Interface changes in a minibinder against Actinoplanes chorismate mutase

The target was chorismate mutase from Actinoplanes.

Target sequence: MSAETTTKMDQNTGAAEPLAAEEIRAIRERIDEIDQQIIDLWQERARLSQTVGKTRMASGGTRLVLSREREIVERFREALGPDGAQVALMILRAGRGPL

Starting binder, 73 residues: SEEDEEIIRELIRAMRRLISKLRSGEITRDEAIDELFDAMEQAAEKAEDDPEIGELLSDFLFLFSIALEEASQ

Modelled complex:
């Protein structure tokens, strides 16, 4: 990598901006990719949940369905902080679909 | 059934209480969600996993999520 050939002490007084700008662009590109992955996964999850929703009710019973939904909410709450439970409720809502 | 209607009425009353407490600041959003799940699980137990109640609970959770968003503004 050419970054190792750069004199870090001398170049850091001026070169940090070119390196930082390139890093910022790479980070933004990665964020855009992640955003698209989130959108795709959200849509896939909703489709799968809607496709098997009737089978889930027949095979799992009401309390088992509620237990799974509660686990999803708790997982998102613990992983994502204060807004996580609300995010989980939104994805469960998307999985309900048009009945 | 008349039993199912009473179960749903109890859930509606519980939701109203939780939304009121959330708006007054007495409970947090996470507490309201936990208490709602507790009430829904009790309703499911009283209905002995009746599939009709299961469908109504799914609709109820959806309606609560809308009310929760409105109360959190």
């Amino acid at each position: 990598m050419s970054a190792e050939t750069t004199t870090k002490m001398d170049q850091n007084t001026g070169a940090a901006e070119p390196l930082a700008a390139e890093e910022i662009r790479a980070i933004r590109e990665r964020i855009d990719e992640i955003d698209q992955q989130i959108i795709d996964l959200w849509q896939e999850r909703a489709r799968l949940s809607q496709t098997v929703g009737k089978t889930r009710m027949a095979s799992g019973g009401t309390r088992l369905v509620l237990s799974r939904e509660r686990e999803i909410v708790e997982r998102f709450r613990e992983a994502l902080g204060p807004d996580g439970a609300q995010v989980a409720l939104m994805i469960l809502r998307a999985g309900r679909g048009p009945l | 059934s008349e039993e199912d209607e009473e179960i749903i009425r109890e859930l509606i009353r519980a939701m109203r209480r939780l939304i009121s407490k959330l708006r007054s600041g007495e409970i947090t959003r996470d507490e309201a969600i936990d208490e709602l799940f507790d009430a829904m699980e009790q309703a499911a137990e009283k209905a002995e996993d009746d599939p009709e109640i299961g469908e109504l609970l799914s609709d109820f959770l959806f309606l609560f999520s809308i009310a929760l968003e409105e109360a959190s503004q």

Every structure and binding outcome here came from prediction, and nothing was measured.

Variant 1. Phe62Leu changed a residue in binder helix 3 that lay against target Arg93 and Arg96. Under this change, predicted affinity moved downward, and the starting design remained the incumbent. No reliable bound arrangement emerged. Leucine offers arginine neither an aromatic face nor an opposite charge, which may explain the loss.

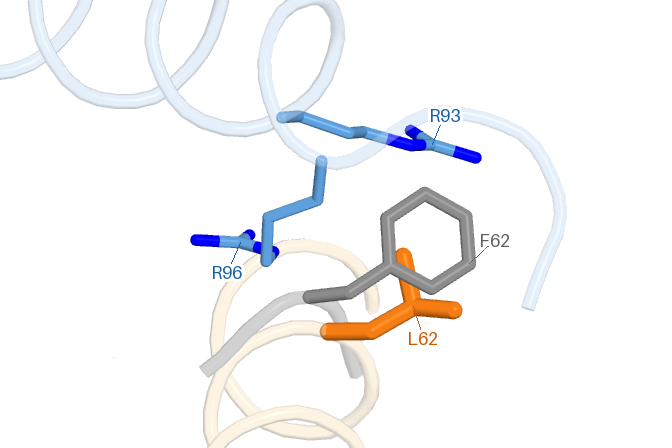
Phe62Leu beside target Arg93 and Arg96, with the old side chain gray, the new one orange and target residues blue. In every panel, a dashed line is a polar contact in that particular model; only those that persist from model to model count as bonds in the text.

Variant 2. Asp30Ser, Asp59Tyr, Phe62Asp and Glu69Asp came together. Binder Asp30 and Glu69 had formed salt bridges with target Arg77 and Arg93 respectively, Phe62 had met both Arg93 and Arg96, and Asp59 had no steady partner. The incumbent was predicted to be roughly matched as a binder, and it stayed. Ser30 hydrogen-bonded to target Arg77, Tyr59 touched Leu99, Asp62 paired with Arg96, and Asp69 kept the Arg93 bridge while reaching Gln86. Gains and losses may have cancelled.

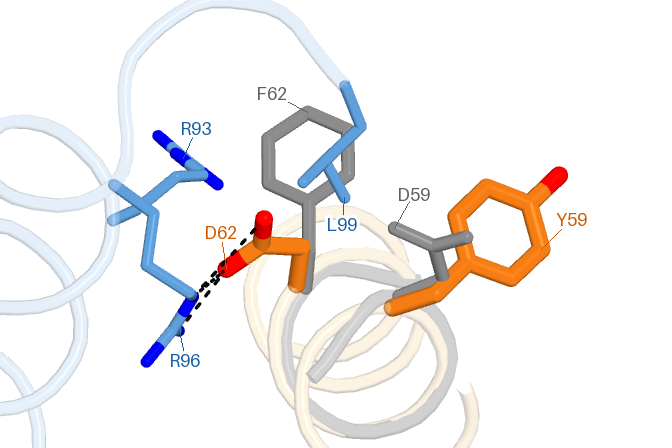
Phe62Asp and Asp59Tyr with target Arg93, Arg96 and Leu99.

Variant 3. Arg29Pro replaced a side chain in binder helix 2 that had touched and hydrogen-bonded to target Gln86. With the binder carrying it, predicted affinity rose, and this became the incumbent. Pro29 kept the contact without the hydrogen bond, while binder Asp30 gained target Pro82 and binder Ile33 gained Ala85 and Gln86. Proline often suits the start of a helix, and removing a long, positive side chain may have let this end settle closer.

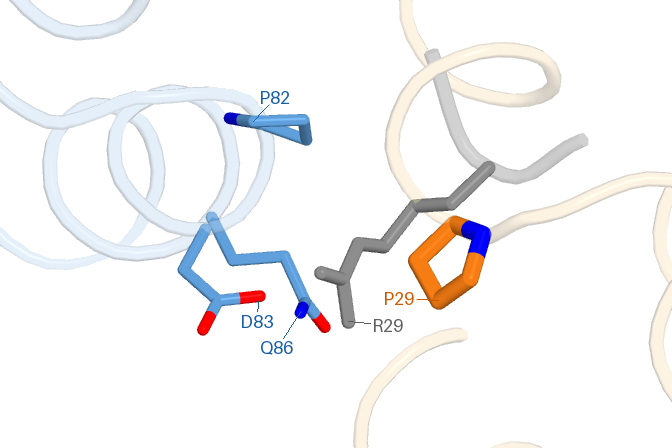
Arg29Pro with target Pro82, Asp83 and Gln86.

Variant 4. Met40Tyr and Gly54Gln altered binder helices 2 and 3. Met40 had rested on target Leu66, and Gly54 had grazed target Thr62. Compared with the incumbent, the pair was predicted to reduce affinity sharply and was dropped. The complex could not be modelled with confidence. A rigid ring may have fitted poorly where flexible methionine sat, though the glutamine could also have been responsible.

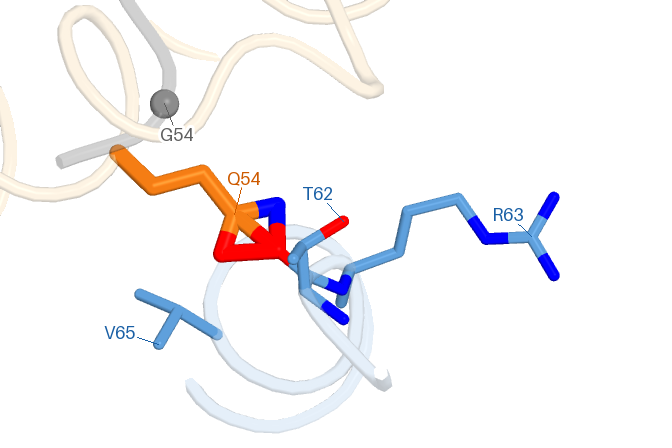
Gly54Gln with target Thr62, Arg63 and Val65.

Variant 5. Glu55Asp shortened an acid in binder helix 3 that had no steady target contact. Under this change, predicted affinity hardly moved, and the incumbent was kept. Asp55 found no partner either, so the same charge on a shorter arm probably made little difference.

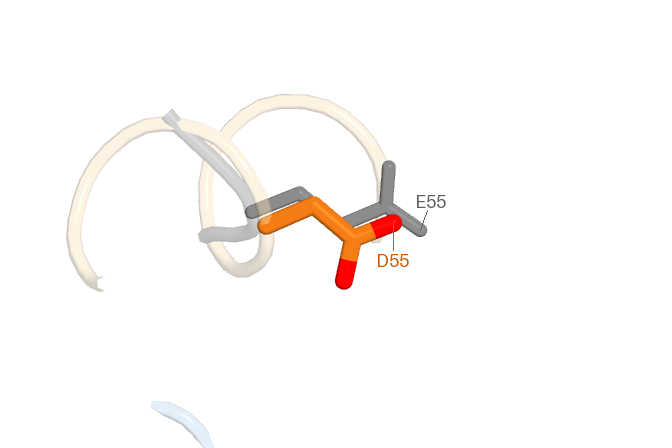
Glu55Asp, with no target residue near enough to draw.

Variant 6. Asp38Glu, Glu41Lys, Ser65Phe and Glu69Thr were combined. Binder Asp38 and Glu41 had both bridged to target Arg70, while binder Ser65 had hydrogen-bonded to target Arg93 and binder Glu69 had bridged to it. The incumbent was predicted to remain much the better binder. The variant had no dependable placement on the target. Lysine beside Arg70 would be expected to repel it, and Arg93 stood to lose both polar partners, but no single cause was isolated.

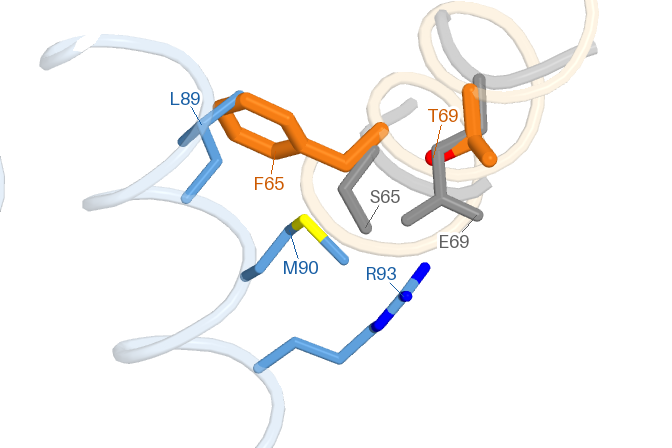
Ser65Phe and Glu69Thr laid onto the incumbent's pose, with target Leu89, Met90 and Arg93.

Variant 7. The changes were Phe37Tyr and Asp59Trp. Binder Phe37 had sat among target Leu66, Glu69, Arg70 and Val73, and binder Asp59 had by now paired with target Arg96. With both in place, predicted affinity fell, and neither was kept. Tyr37 retained the ring's contacts, added target Leu89 and hydrogen-bonded to target Glu69. Trp59 touched target Leu99, but the Arg96 bridge disappeared, as did binder Ser58's hydrogen bonds to Arg96 and binder Asp34's bridge to Arg70. The added packing apparently did not repay these polar losses.

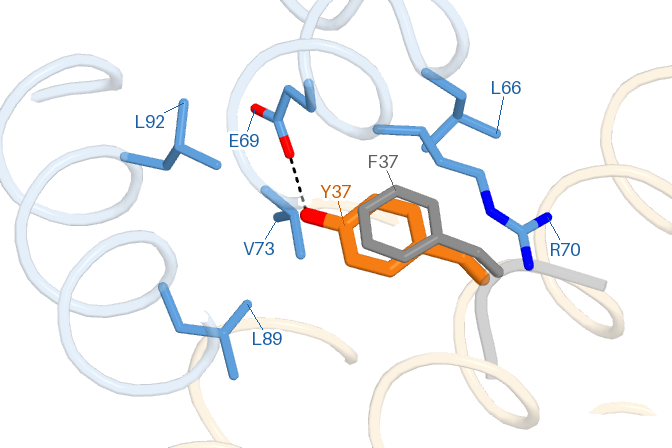
Phe37Tyr with target Leu66, Glu69, Arg70, Val73, Leu89 and Leu92.

Variant 8. Asp34Gly and Asp38Glu changed two acids in binder helix 2. Asp34 had bridged target Arg70 and Arg77, and Asp38 had bridged Arg70. Against the incumbent, the pair was predicted to weaken binding greatly and was discarded. No convincing complex resulted. Glycine removed a charge serving two arginines and tends to loosen helices, though the longer acid at 38 may have contributed.

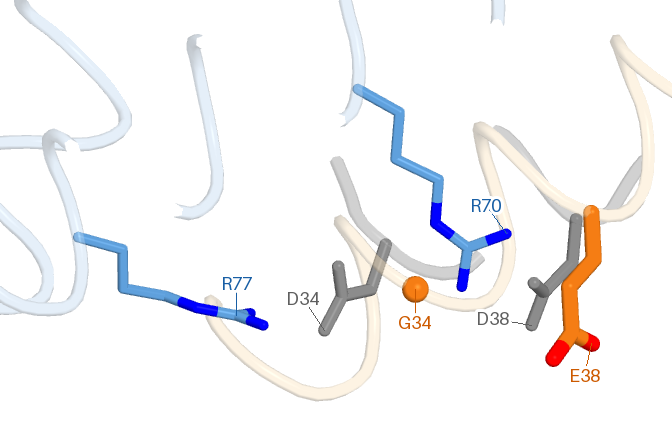
Asp34Gly and Asp38Glu with target Arg70 and Arg77.

Variant 9. Phe37Val, Glu41Gly, Ser58Asp and Ser65Tyr spanned both contacting helices. Binder Phe37 and Glu41 had covered target Leu66 and Arg70, while binder Ser58 and Ser65 had hydrogen-bonded to target Arg96 and Arg93 respectively. Under these changes, predicted affinity dropped steeply, and the incumbent stood. The binding mode became uncertain. Losing a large ring and a salt bridge together could account for this, but the serine replacements could not be cleared.

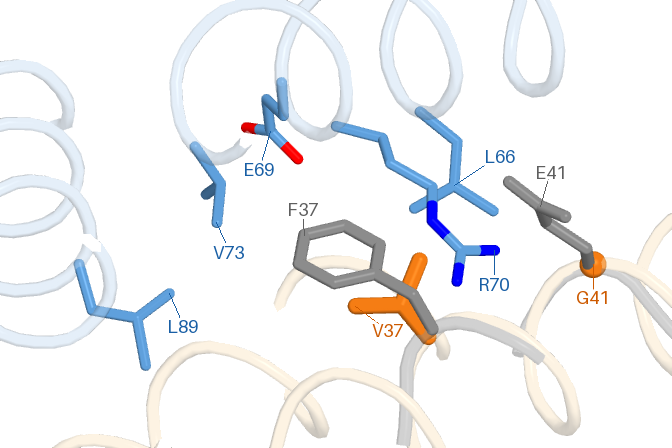
Phe37Val and Glu41Gly laid onto the incumbent's pose, with target Leu66, Glu69, Arg70, Val73 and Leu89.

Variant 10. Glu41Gln and Ser58Gln replaced the binder's Glu41, which had touched target Leu66 and bridged Arg70, and its Ser58, which had hydrogen-bonded to Arg96. The incumbent was predicted to be by far the stronger binder and was retained. The variant could not be placed reliably. Glutamine keeps glutamate's shape without its charge, which suggests that charge mattered at 41, although extra bulk at 58 was an equally possible cause.

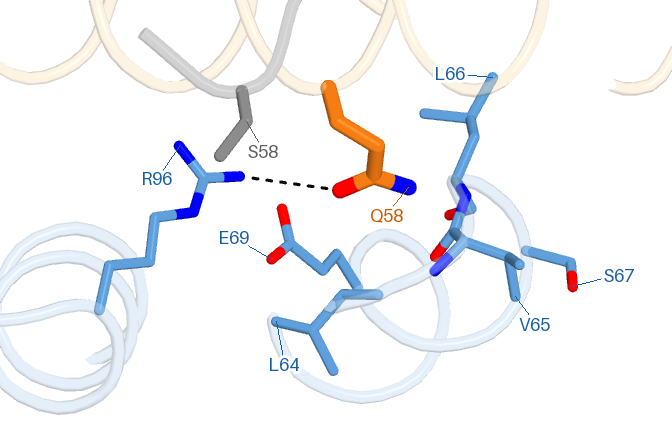
Ser58Gln with target Leu64, Val65, Leu66, Ser67, Glu69 and Arg96.

Variant 11. Ile33Ser, Glu41Leu, Ser65Ala and Glu69Gly were made together. Binder Ile33 had packed against target Ala85, Gln86 and Leu89, binder Glu41 had paired with target Arg70, and binder Ser65 and Glu69 had held target Arg93. With this set, expected affinity fell a long way, and it was rejected. No trustworthy pose was found, plausibly because hydrophobic packing and the partners of two arginines were removed at once.

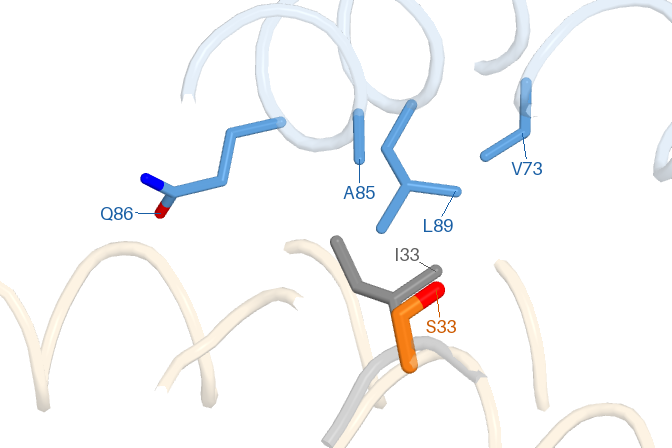
Ile33Ser laid onto the incumbent's pose, with target Val73, Ala85, Gln86 and Leu89.

Variant 12. Ser58Ala removed a hydroxyl from a binder residue that had hydrogen-bonded to target Arg96. Compared with the incumbent, it was predicted to reduce affinity and was not kept. Ala58 only brushed target Arg63, Leu64 and Arg96, and binder Asp59 and Phe62 also lost hold of Arg96. In this background, the serine seemed to organize the contacts around that arginine.

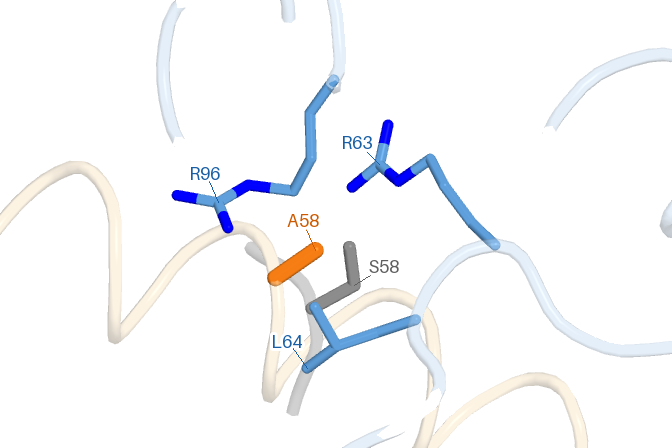
Ser58Ala with target Arg63, Leu64 and Arg96.

Variant 13. Gly54Asn and Phe62Asp both lay in binder helix 3. Gly54 had scarcely reached target Thr62, and Phe62 had lain against target Arg93, Arg96 and Leu99. Under the pair, predicted affinity moved upward, giving a new incumbent. Asn54 packed against target Thr62 and Leu64 and hydrogen-bonded to the backbone of Arg63 and Leu64. Asp62 formed a salt bridge with target Arg96, which binder Ser58 and Asp59 released. Anchoring the target's loop and matching the arginine's charge could both have helped, and their shares were not separated.

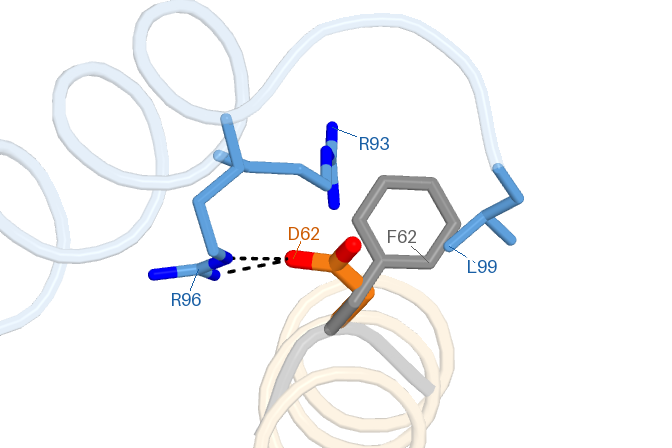
Phe62Asp with target Arg93, Arg96 and Leu99.

Variant 14. Glu41Trp, Leu68Asn, Glu69Asp and Ser72Gln came next. Binder Glu41 and Glu69 had bridged target Arg70 and Arg93 respectively, binder Leu68 had rested on target Gln86, and Ser72 had grazed it. The incumbent was predicted to remain the better binder and stayed. Asn68 and Gln72 both hydrogen-bonded to target Gln86, and Asp69 kept its bridge. Trp41, however, touched target Leu66 and Ser67 without engaging Arg70, and binder Pro29 and Ile33 lost Gln86. The new hydrogen bonds probably did not offset the looser hold of helix 2.

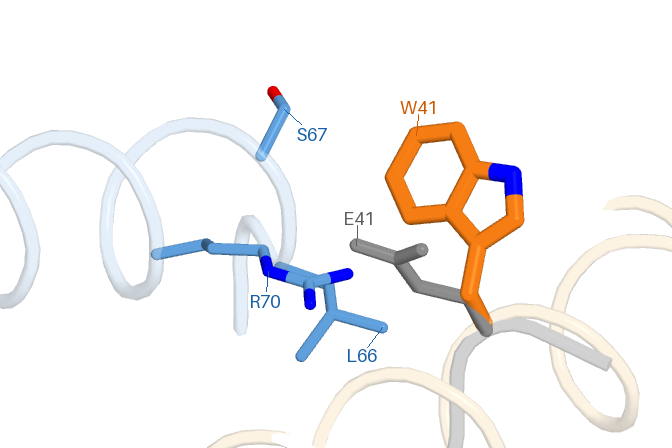
Glu41Trp with target Leu66, Ser67 and Arg70.

Variant 15. Pro29Asp and Phe37Leu altered binder helix 2. Pro29 had touched target Gln86, and Phe37 had reached target Leu66, Glu69, Arg70, Val73 and Leu89. With the binder carrying both, predicted affinity declined, and they were set aside. Asp29 only skimmed Gln86, and Leu37 kept Arg70 alone. Leucine appeared too small to span the patch, though the loss of proline may also have counted.

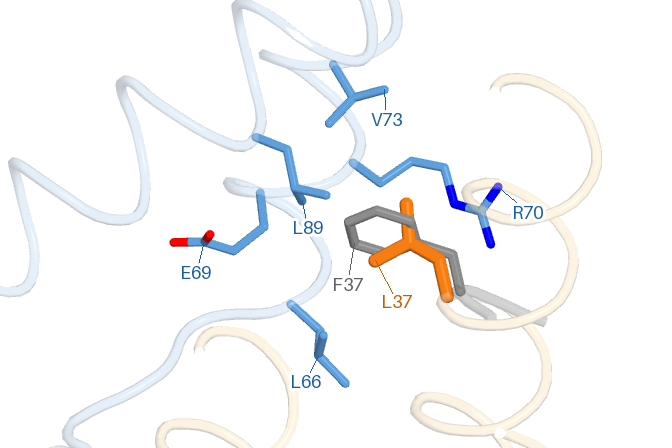
Phe37Leu with target Leu66, Glu69, Arg70, Val73 and Leu89.

Variant 16. Glu55Asp, Ser58Ala, Ser65Asp and Glu69Asn ran along binder helix 3. Glu55 and Ser58 had been lying against target Arg63, Ser65 had hydrogen-bonded to target Arg93, and the binder's Glu69 had bridged to it. Compared with the incumbent, the set was predicted to enhance affinity, and all four were carried forward. Asp65 took over the Arg93 bridge while packing on target Leu89 and Met90, and Asn69 kept contact with Met90. Ala58 still touched Arg63, and Asp55 barely did. Moving the acid one turn along the helix may have seated it better, although this was not isolated. Alanine was probably tolerable at 58 now because the serine no longer bonded to Arg96.

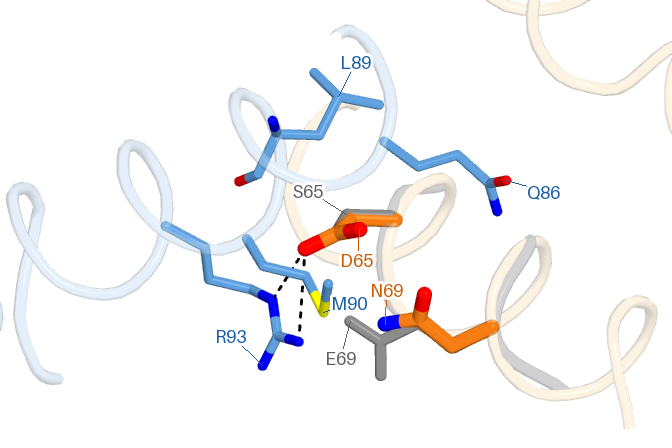
Ser65Asp and Glu69Asn with target Gln86, Leu89, Met90 and Arg93.

Variant 17. Asp30Tyr, Asp38Glu, Leu57Val and Phe64Ile were combined. Binder Asp30 and Asp38 had bridged target Arg77 and Arg70 respectively, Leu57 had grazed target Leu64, and Phe64 had packed on target Leu89. Under these changes, predicted affinity moved far downward, and the incumbent held. Tyr30 left Arg77 to hydrogen-bond with target Asp83, and Val57 touched target Leu66. Glu38 and Ile64 had no steady partners, and binder Asp34 lost Arg70. The damage probably reflected several losses, notably around Arg70.

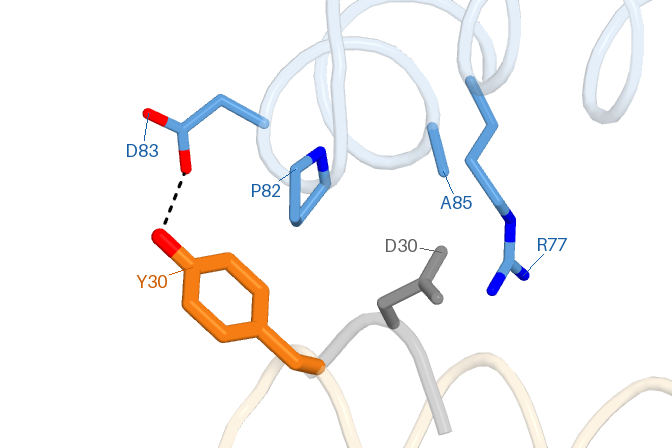
Asp30Tyr with target Arg77, Pro82, Asp83 and Ala85.

Variant 18. Ile8Gly changed a residue in binder helix 1 with no steady target contact, and Asp30Ser replaced a salt-bridge partner of target Arg77. The variant was predicted to bind about as well as the incumbent, which was kept. Gly8 made no contact, while Ser30 hydrogen-bonded to Arg77 and still touched target Pro82. As in variant 2, a small polar side chain seemed sufficient at 30.

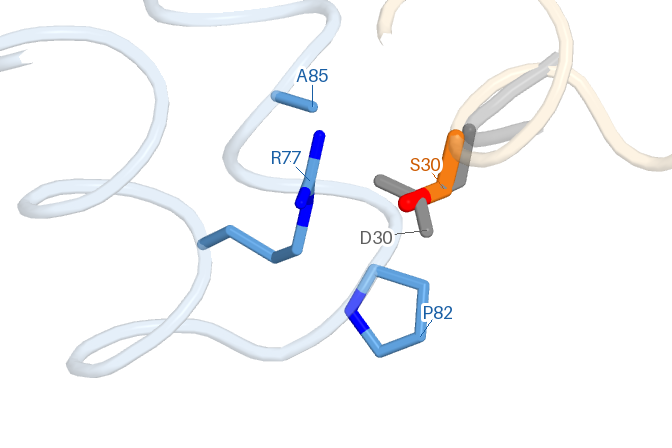
Asp30Ser with target Arg77, Pro82 and Ala85.

Variant 19. Phe37His and Asp62Ser changed the binder's ring over target Leu66, Val73 and Leu89 and its acid paired with target Arg96. With both present, predicted affinity fell heavily, and the incumbent remained. No confident complex was obtained. Histidine is smaller and more polar than phenylalanine, and serine cannot form a salt bridge, so either could have contributed.

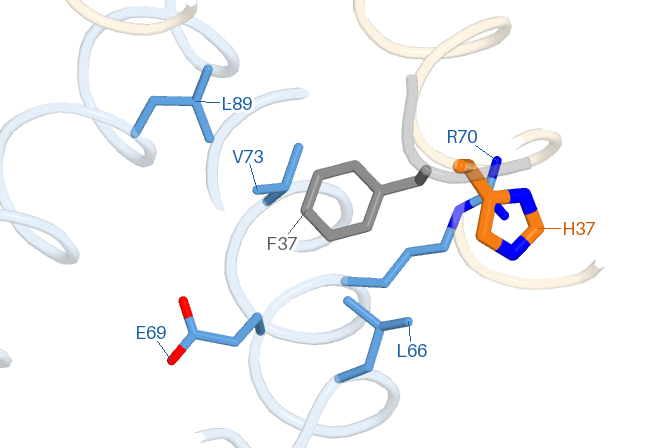
Phe37His laid onto the incumbent's pose, with target Leu66, Glu69, Arg70, Val73 and Leu89.

The best design overall was variant 16, carrying Arg29Pro, Gly54Asn, Glu55Asp, Ser58Ala, Phe62Asp, Ser65Asp and Glu69Asn. It was predicted to bind far better than the starting design, with a confidently modelled interface.

Final sequence: SEEDEEIIRELIRAMRRLISKLRSGEITPDEAIDELFDAMEQAAEKAEDDPEINDLLADFLDLFDIALNEASQ

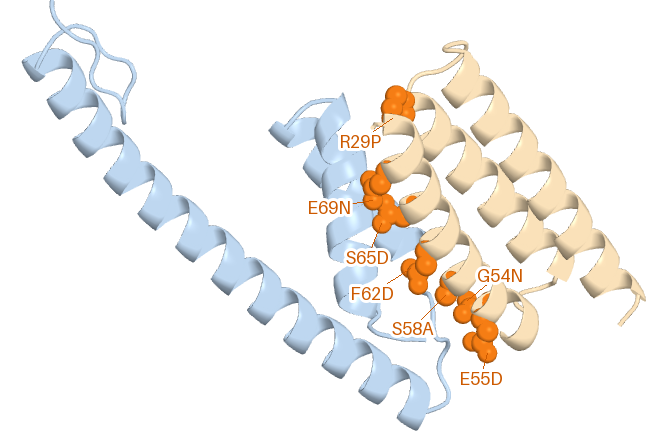
The whole final complex, with the target pale blue, the binder pale orange and side chains that differ from the start as orange spheres.

The predictions favored a binder that paired the target's arginines with acids around a hydrophobic center. In binder helix 2, Asp34, Asp38 and Glu41 surrounded target Arg70, with Asp34 also reaching Arg77, while position 30 accepted aspartate or serine. In helix 3, Asp62 met target Arg96, Asp65 met Arg93 and Asp59 met Arg63. The center favored phenylalanine at binder position 37, supported by Ile33 and Phe64 on target Leu89 and by Met40 on target Leu66. At the edges, the favored binder residues were proline at 29, beside target Gln86, and asparagine at 54, against the backbone of the target's loop.

The predictions argued against replacing binder Phe37, removing the charge from Asp34 or Glu41, lengthening Asp38, or placing an aromatic ring at 65, although each of these was tried only alongside other changes. They also disfavored leucine at 62, and removing the hydroxyl at 58 while it still held target Arg96. Added contacts generally did not pay when an arginine lost its partners in exchange.